# Shaping a minibinder against a phosphopantetheine-binding protein

The target is a phosphopantetheine-binding protein from Alphaproteobacteria, possibly one domain of a longer chain. Its site is largely helical, with nonpolar residues bordered by acidic ones.

Target sequence: MSAVTADDVRAVLAEFLNATHGDGAYSPADLADDCDLLLSGMIDSLGMLSLVETLQQRFGEELDFEELDPEDMTVVGPLASFVVERVAG

Starting binder, 89 residues: NRHKRRERFRKKIEKLRRQYRRFRRIFKRLQEYERRQLLEKIRENGIDGEEAEEKIKSLEETMREEMEEFEEFFEEKIEEAEKKLEELQ

Backbone model:
Amino acid sequence: MSAVTADDVRAVLAEFLNATHGDGAYSPADLADDCDLLLSGMIDSLGMLSLVETLQQRFGEELDFEELDPEDMTVVGPLASFVVERVAG
Amino acid sequence: NRHKRRERFRKKIEKLRRQYRRFRRIFKRLQEYERRQLLEKIRENGIDGEEAEEKIKSLEETMREEMEEFEEFFEEKIEEAEKKLEELQ
Repeated sequence: MSAVTADDVRAVLAEFLNATHGDGAYSPADLADDCDLLLSGMIDSLGMLSLVETLQQRFGEELDFEELDPEDMTVVGPLASFVVERVAG
Repeated sequence: NRHKRRERFRKKIEKLRRQYRRFRRIFKRLQEYERRQLLEKIRENGIDGEEAEEKIKSLEETMREEMEEFEEFFEEKIEEAEKKLEELQ
């Protein structure tokens, strides 16, 4: 079982955003830890749910995003840390 | 075999209903977060009553439309699975 890193999660976030916007404008390096995906307007609330589903499909269906406060779910750093911590093992 | 296929669709329906309930709760929390952030921005920027009311109304309309789209998505998926289950009776 390979370890998942925060950069692995950022790569999935960038991939999701590029698929949503259709132009390849996002790289993992563009997603700073303090970037709020929802409040910045990069995705809307429905998009956040799609992202959560994508993260579950990619990193584990057992990821329980109800454990996160909204501001930790929409911000890149805390979101990536959550995924890394739950998949660690 | 038909018994096995019926059981798979039954489990799919149960999973969809569970995901619907979980995602609906997450969605409401995200919308509440958006609302709180808008109210904070209104206060910080000294936005007056008429402009503030328009911004809030616009957000509420958007959130209502997004919730309707979310509800329709799950309704369609569950209906599709229910129809396939009926076909196997």

The binder's first helix lies across target L38, L46, M48, L49, V52 and M73, near the acidic target residues D36, E53, E61 and E66. Its second helix meets target D44, L46 and L49. Every structure and outcome here is computed, and none has been checked by experiment.

Each step mutates the baseline, meaning the best design so far. Mutations are always in the binder. Both chains have an E66, so watch the labels.

## Step 1

What do R22Q and R29K do?

Prediction: The variant is a better predicted binder. In the first helix, Q22 rests against target E66 as arginine did. K29 still hydrogen-bonds to that residue's backbone, but gives up arginine's backbone bond to target L68, salt bridge with D69 and contact with P70. Elsewhere, binder Q19 gains a hydrogen bond to target E53, and binder F23 reaches target L49. These gains may outweigh the losses, though neither mutation can be credited alone. Both enter the baseline.

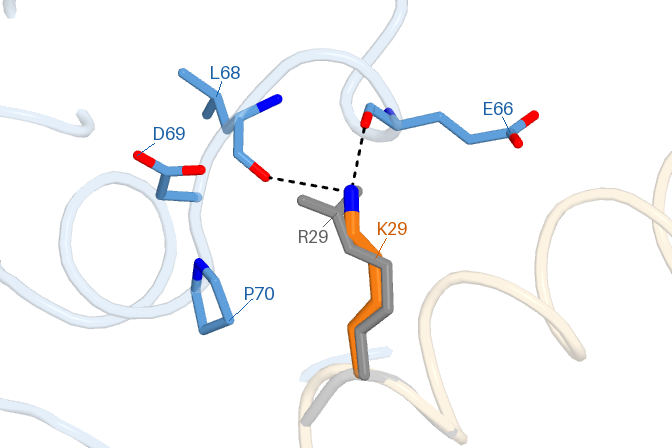
R29K beside target E66, L68, D69 and P70, with the old side chain gray, the new one orange and target residues blue. The close-ups each come from a single predicted structure, whose polar contacts are dashed; the text follows the consensus of the predictions, so the two can differ.

## Step 2

How does the binder fare with F27K, L30Y and E34H?

Prediction: It falls far behind in the prediction, with no reliable bound arrangement. In the baseline, F27 covers target S45, L46 and L49, L30 sits among target L38, M48 and M73, and E34 hydrogen-bonds to target S45. A charge and a bulkier ring may both suit this mostly nonpolar surface badly. The baseline stays.

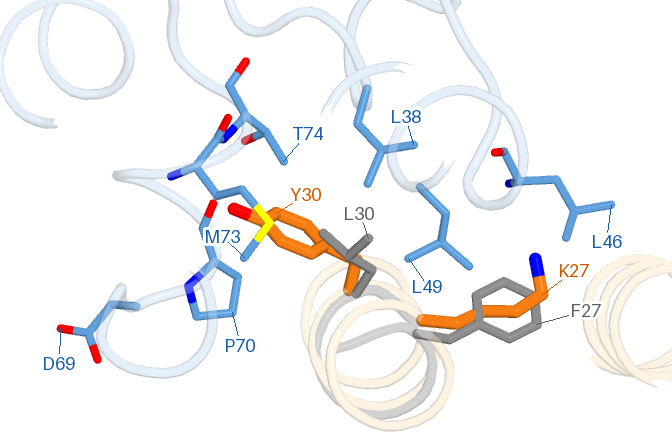
L30Y and F27K, laid onto the earlier design's pose, near target L38, L46, L49 and M73.

## Step 3

What follows from Q22N, Y33L and Q37Y?

Prediction: Together they are expected to hurt. Binder Y33 hydrogen-bonds to target D36 and spreads over L38, L39, P70, E71 and T74; leucine keeps only L38, P70 and E71. Y37 picks up the bond to target D36, while the shorter N22 only grazes target E66. Moving the tyrosine one turn along the helix apparently does not make up for the losses, and the set is dropped.

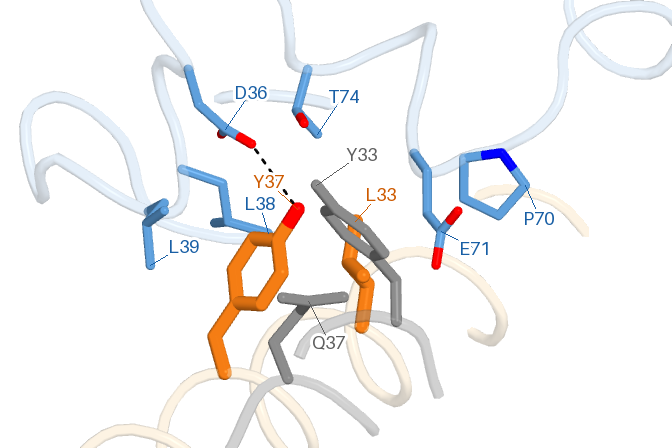
Y33L and Q37Y with target D36, L38, L39, P70, E71 and T74.

## Step 4

Where do Q22K and F70N leave the design?

Prediction: It becomes a much poorer predicted binder. K22 only brushes target D64 and E66, forming no salt bridge despite its charge. In the second helix, N70 has just a faint touch on target L46 and L49, where phenylalanine lay against L49. Binder Q19 also loses its bond to target E53. This step cannot separate the two mutations, and the baseline holds.

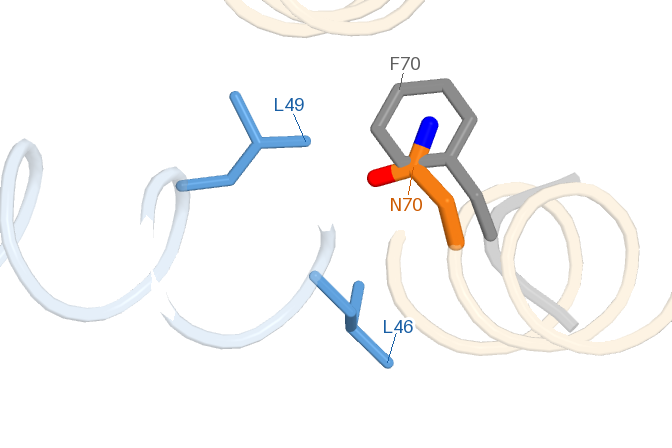
F70N beside target L46 and L49.

## Step 5

What happens with F27H, Y33A and E69Q?

Prediction: The combination is computed to be strongly unfavorable, and no dependable pose emerges. Alanine is too small to span the patch Y33 covers around target L38 and P70. Histidine brings polarity to the leucines under binder F27, and E69Q alters a contact with target L46. Weakening two nonpolar contact regions at once is a plausible cause. Nothing is kept.

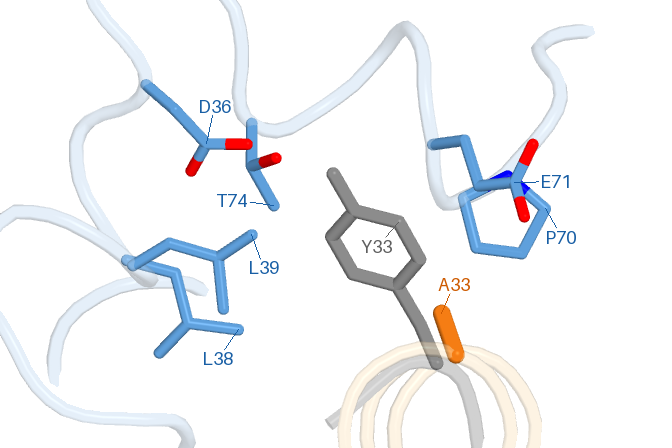
Y33A with target D36, L38, L39, P70, E71 and T74.

## Step 6

What is the effect of F23Y with L30Q?

Prediction: The pair is predicted to weaken binding sharply, leaving the binder's placement uncertain. F23 normally lies on target L49, V52 and E53, and L30 on target L38, M48 and M73. Each mutation adds a polar group that may be buried without a hydrogen-bond partner. Either could be responsible, and both are discarded.

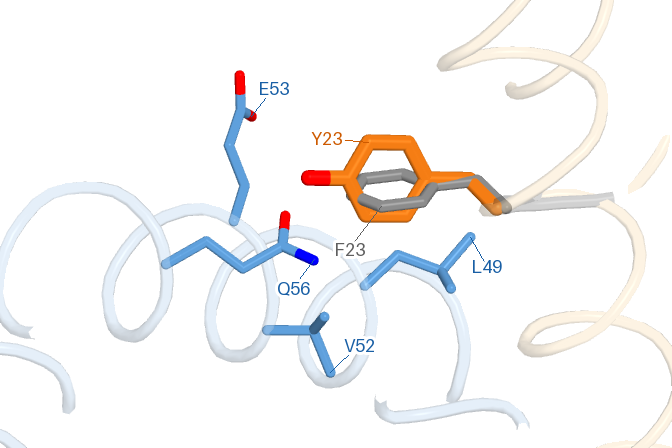
F23Y, laid onto the earlier design's pose, near target L49, V52, E53 and Q56.

## Step 7

How do Q22E, Y33L and F70L compare with the baseline?

Prediction: They come out far behind in the prediction. E22 gains a hydrogen bond to target Q56 but puts a negative charge near target D64. L33 retains only target E71 from the tyrosine's broad footprint, while L70 preserves the contact with target L49. Lost coverage at 33 and repulsion at 22 are the likelier costs. The baseline is unchanged.

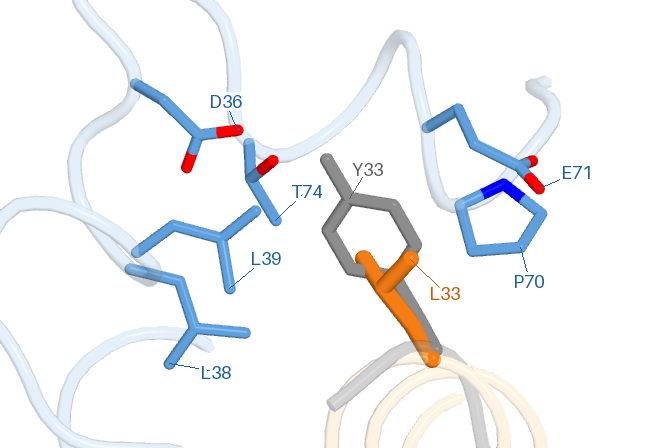
Y33L among target D36, L38, L39, P70, E71 and T74.

## Step 8

What comes of R25Q and Y33W?

Prediction: This is a far poorer predicted binder. Q25 loses arginine's salt bridge with target E66. W33, although larger than tyrosine, meets only target P70 and E71 and makes no bond to D36. Binder K29 also loses its backbone bond to target E66. Aromatic bulk alone seems not to reproduce the tyrosine's fit, and the pair is set aside.

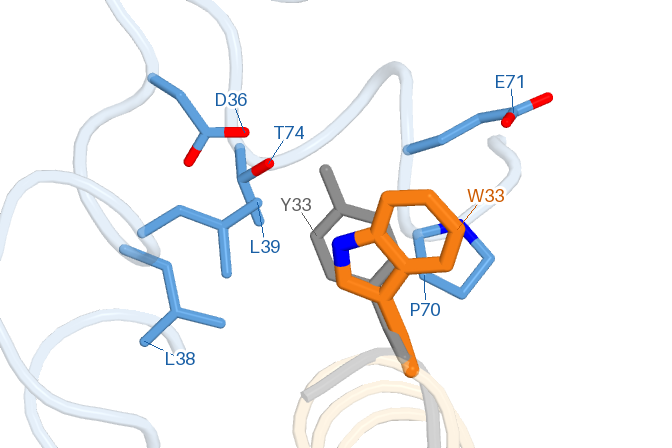
Y33W with target D36, L38, L39, P70, E71 and T74.

## Step 9

What do F27L, E50G and F70N do?

Prediction: They are predicted to strengthen binding. L27 keeps nonpolar contact with target S45 and L49 but releases L46. Position 50, in the second helix, has no lasting target contact before or after. N70 only skims target L46 and L49, and binder Q19 loses its bond to target E53. The contacts do not explain the gain.

All three mutations enter the baseline. Since F70N is tolerated here, suspicion for step 4 shifts toward Q22K, although the surrounding sequence differs.

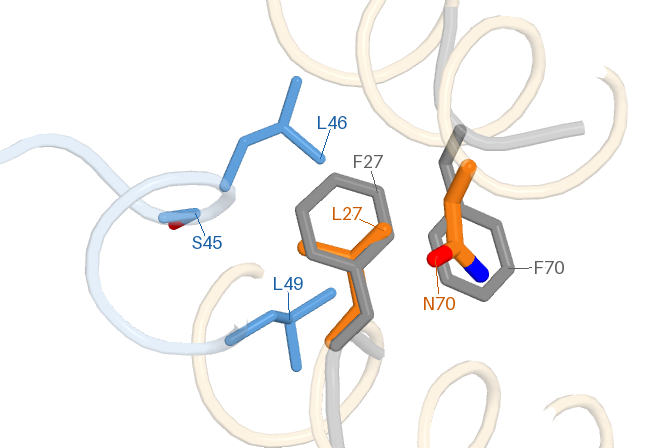
F27L and F70N beside target S45, L46 and L49.

## Step 10

How does the design respond to K29R and L30Y?

Prediction: The change is computed to be highly unfavorable, with no trustworthy pose. K29 bonds to the backbone of target E66, as arginine did in the starting design, so L30Y is the stronger suspect. Its ring may be too large or too polar for the space leucine fills against target L38 and M48. Neither mutation is retained.

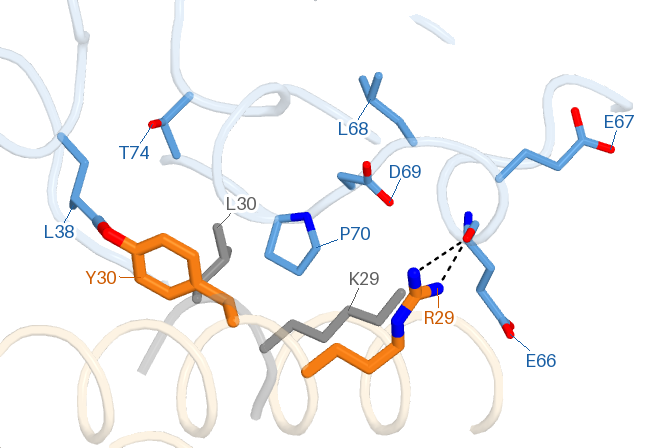
L30Y and K29R near target L38, E66, L68, D69, P70 and T74.

## Step 11

What happens with I47V, E66Q and E69M?

Prediction: Modelled binding is essentially unchanged. Binder position 47 lies in a loop, with no steady target contact as either residue. Q66 removes a negative charge near target D44, and both Q66 and M69 touch target L46 as the glutamates did. The lack of a gain suggests that the repulsion costs little. The baseline stays.

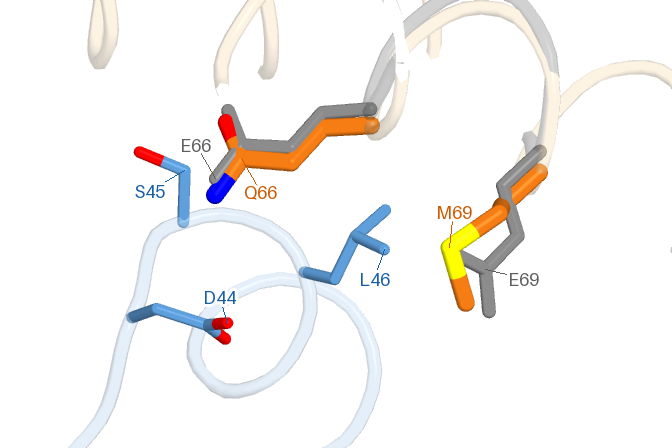
E66Q and E69M beside target D44, S45 and L46.

## Step 12

What follows from Y33F and E66N?

Prediction: The variant comes out behind in the prediction. Without the hydroxyl, F33 cannot bond to target D36, and it also loses target L38 and T74. N66 gains hydrogen bonds to target D44 and S45, but binder E34 loses its own to S45, and binder K29 loses its backbone bond. The pattern suggests that the hydroxyl helps seat the ring, though Y33F is not tested alone. The pair is dropped.

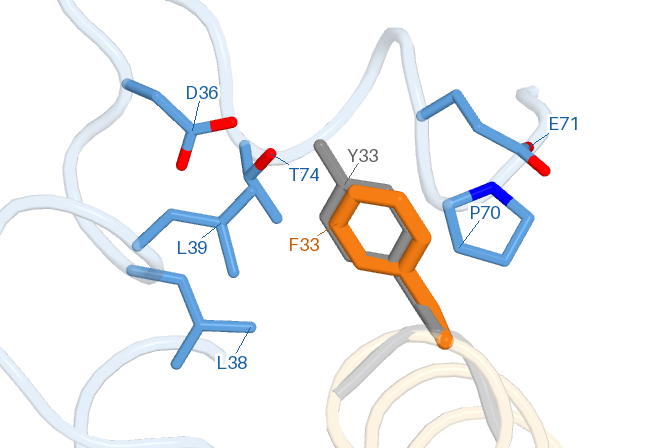
Y33F with target D36, L38, L39, P70, E71 and T74.

## Step 13

Where do R25N and R36K leave the binder?

Prediction: It finishes about level in the prediction. N25 replaces the salt bridge to target E66 with a hydrogen bond, while K36 loses arginine's salt bridge to target E71. These charge pairs seem dispensable, perhaps because water competes for them. That also points toward Y33W as the larger problem in step 8. The baseline holds.

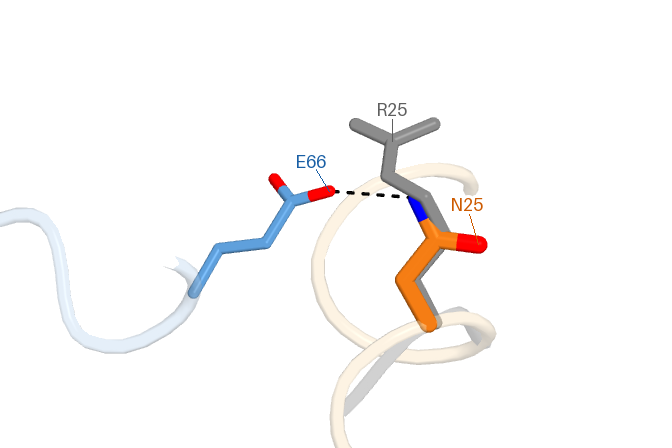
R25N beside target E66.

## Step 14

What is the effect of K15R and S58A?

Prediction: Expected binding hardly moves. R15 only grazes target E61, where lysine formed a salt bridge. Position 58, in the second helix, makes no steady target contact either way. The bridge at this end of the interface appears to add little, and the baseline remains.

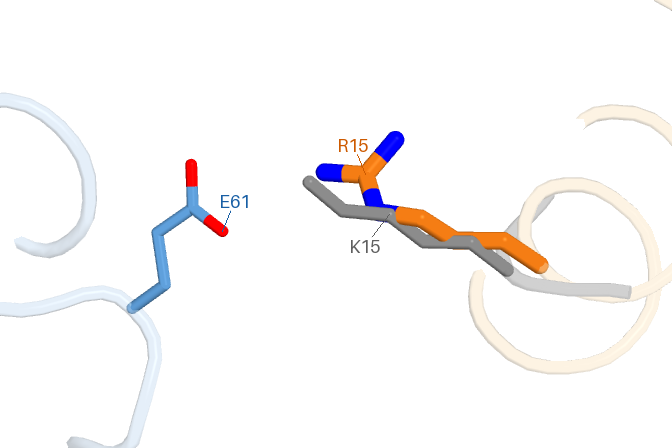
K15R beside target E61.

## Step 15

How do Q19I and F23I fare?

Prediction: They are expected to hurt considerably. I19 gives up only light contact with target E53 and Q56. I23 keeps target L49 but no longer reaches V52 or E53. Further along, binder I26 loses target F65, and binder Y33 loses target L38 and T74. The ring at 23 may therefore help position the whole helix, a job the shorter, branched isoleucine could do poorly. Both are discarded.

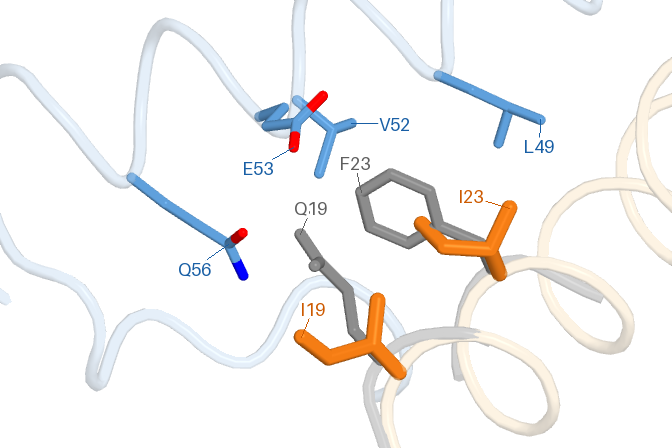
F23I and Q19I near target L49, V52, E53 and Q56.

## Step 16

What comes of Q19E with E66Q?

Prediction: The variant is neither a better nor a poorer predicted binder. E19 loses glutamine's faint contact with target E53 and Q56. Q66 again stays against target L46 without the like charge near D44. Position 19 seems to contribute little, which supports F23I as the main cost in step 15. The baseline is kept.

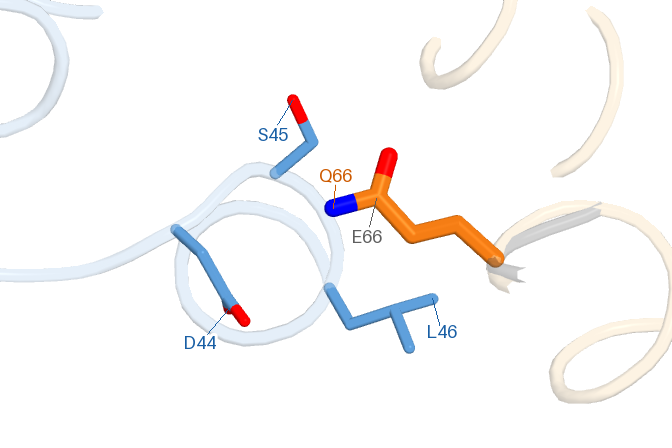
E66Q beside target D44, S45 and L46.

## Step 17

What do L27Q, E66R and E69V do?

Prediction: They are predicted to weaken binding greatly. R66 forms a salt bridge with target D44, and V69 still touches target L46. However, Q27 loses target S45 and sets a polar amide against L49, while binder E34 loses its bond to S45. Polarity at 27 is a likely cost, consistent with steps 2 and 5, and the new bridge does not offset the loss. None is carried forward.

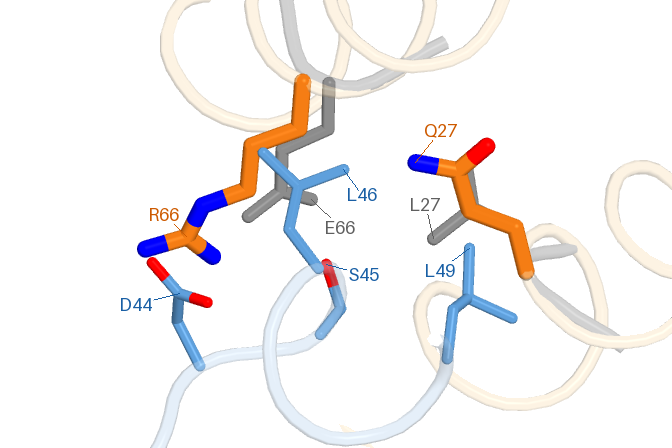
E66R and L27Q with target D44, S45, L46 and L49.

## Step 18

How does the binder respond to Q19R and L27Y?

Prediction: It lands far behind in the prediction. R19 gains a salt bridge with target E53 and a hydrogen bond to Q56, and Y27 adds target L46 to leucine's contacts. Yet binder E66 and E69 both lose target L46, and binder R36 loses its bridge to target E71. Phenylalanine fitted at 27 earlier, so the added hydroxyl may displace the second helix, though R19 cannot be cleared. The baseline stays.

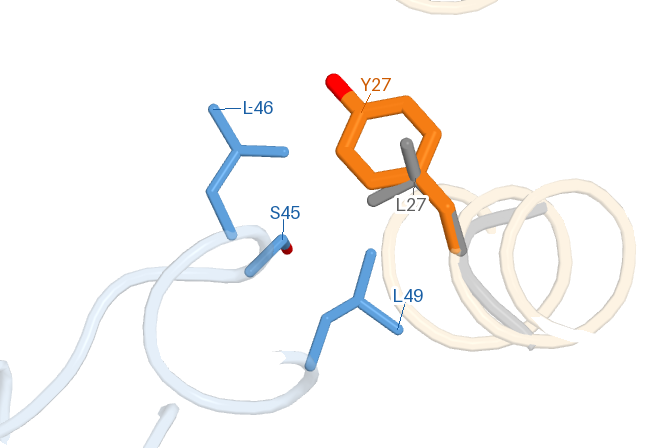
L27Y beside target S45, L46 and L49.

## Step 19

What happens with K15Y, Q22S and N70H?

Prediction: The set is computed to be roughly neutral. Y15 abandons the salt bridge with target E61, echoing step 14. S22 hydrogen-bonds to target E66, where glutamine rested against it. H70 touches target L46 and L49 as lightly as asparagine does. These positions appear to allow some variety, and the baseline is unchanged.

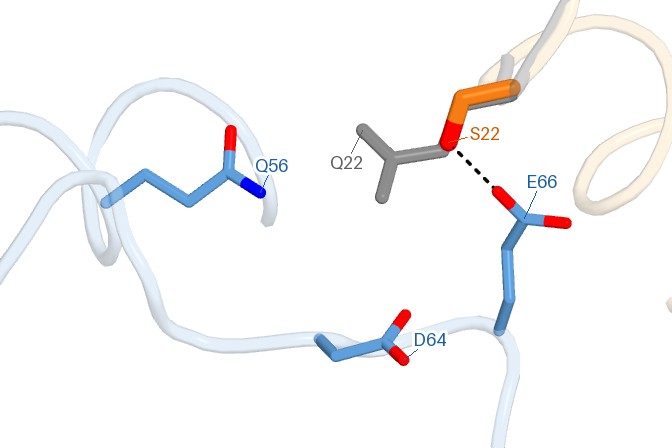
Q22S near target Q56, D64 and E66.

## The resulting design

The best design is the baseline from step 9, carrying R22Q, F27L, R29K, E50G and F70N. It is a far better predicted binder than the start, with a confidently modelled interface.

Final sequence: NRHKRRERFRKKIEKLRRQYRQFRRILKKLQEYERRQLLEKIRENGIDGGEAEEKIKSLEETMREEMEENEEFFEEKIEEAEKKLEELQ

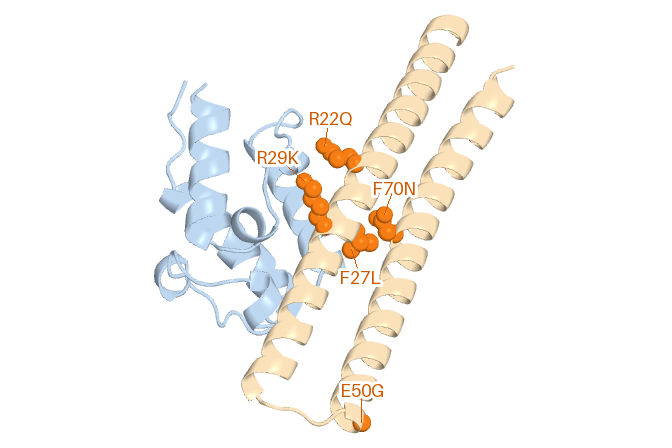
The final complex, with the target pale blue, the binder pale orange and side chains that differ from the start as orange spheres.

## What this target wants

Because mutations come in groups, these preferences are inferences. The predictions favor a nonpolar stripe along the binder's first helix: phenylalanine at 23 over target L49 and V52, leucine or phenylalanine at 27 against target S45 and L49, and leucine at 30 against target L38 and M48. Binder I26, never mutated, completes the stripe at target L49, F65 and M73. Tyrosine is favored at 33, where its ring covers the patch around target L38 and P70 and its hydroxyl reaches D36.

Around the stripe, the predictions favor glutamine or serine at 22 and lysine at 29 beside target E66, with binder E34 bonding to target S45. The salt bridges from binder 15, 25 and 36 appear optional. Binder positions 66, 69 and 70 accept some changes, and easing the repulsion with target D44 brings no predicted gain.

The predictions argue against polar groups at 23, 27 and 30, isoleucine at 23, the tested replacements for Y33, and probably lysine or glutamate at 22. In these models, new salt bridges and hydrogen bonds at the edge do not compensate for disturbing the nonpolar center.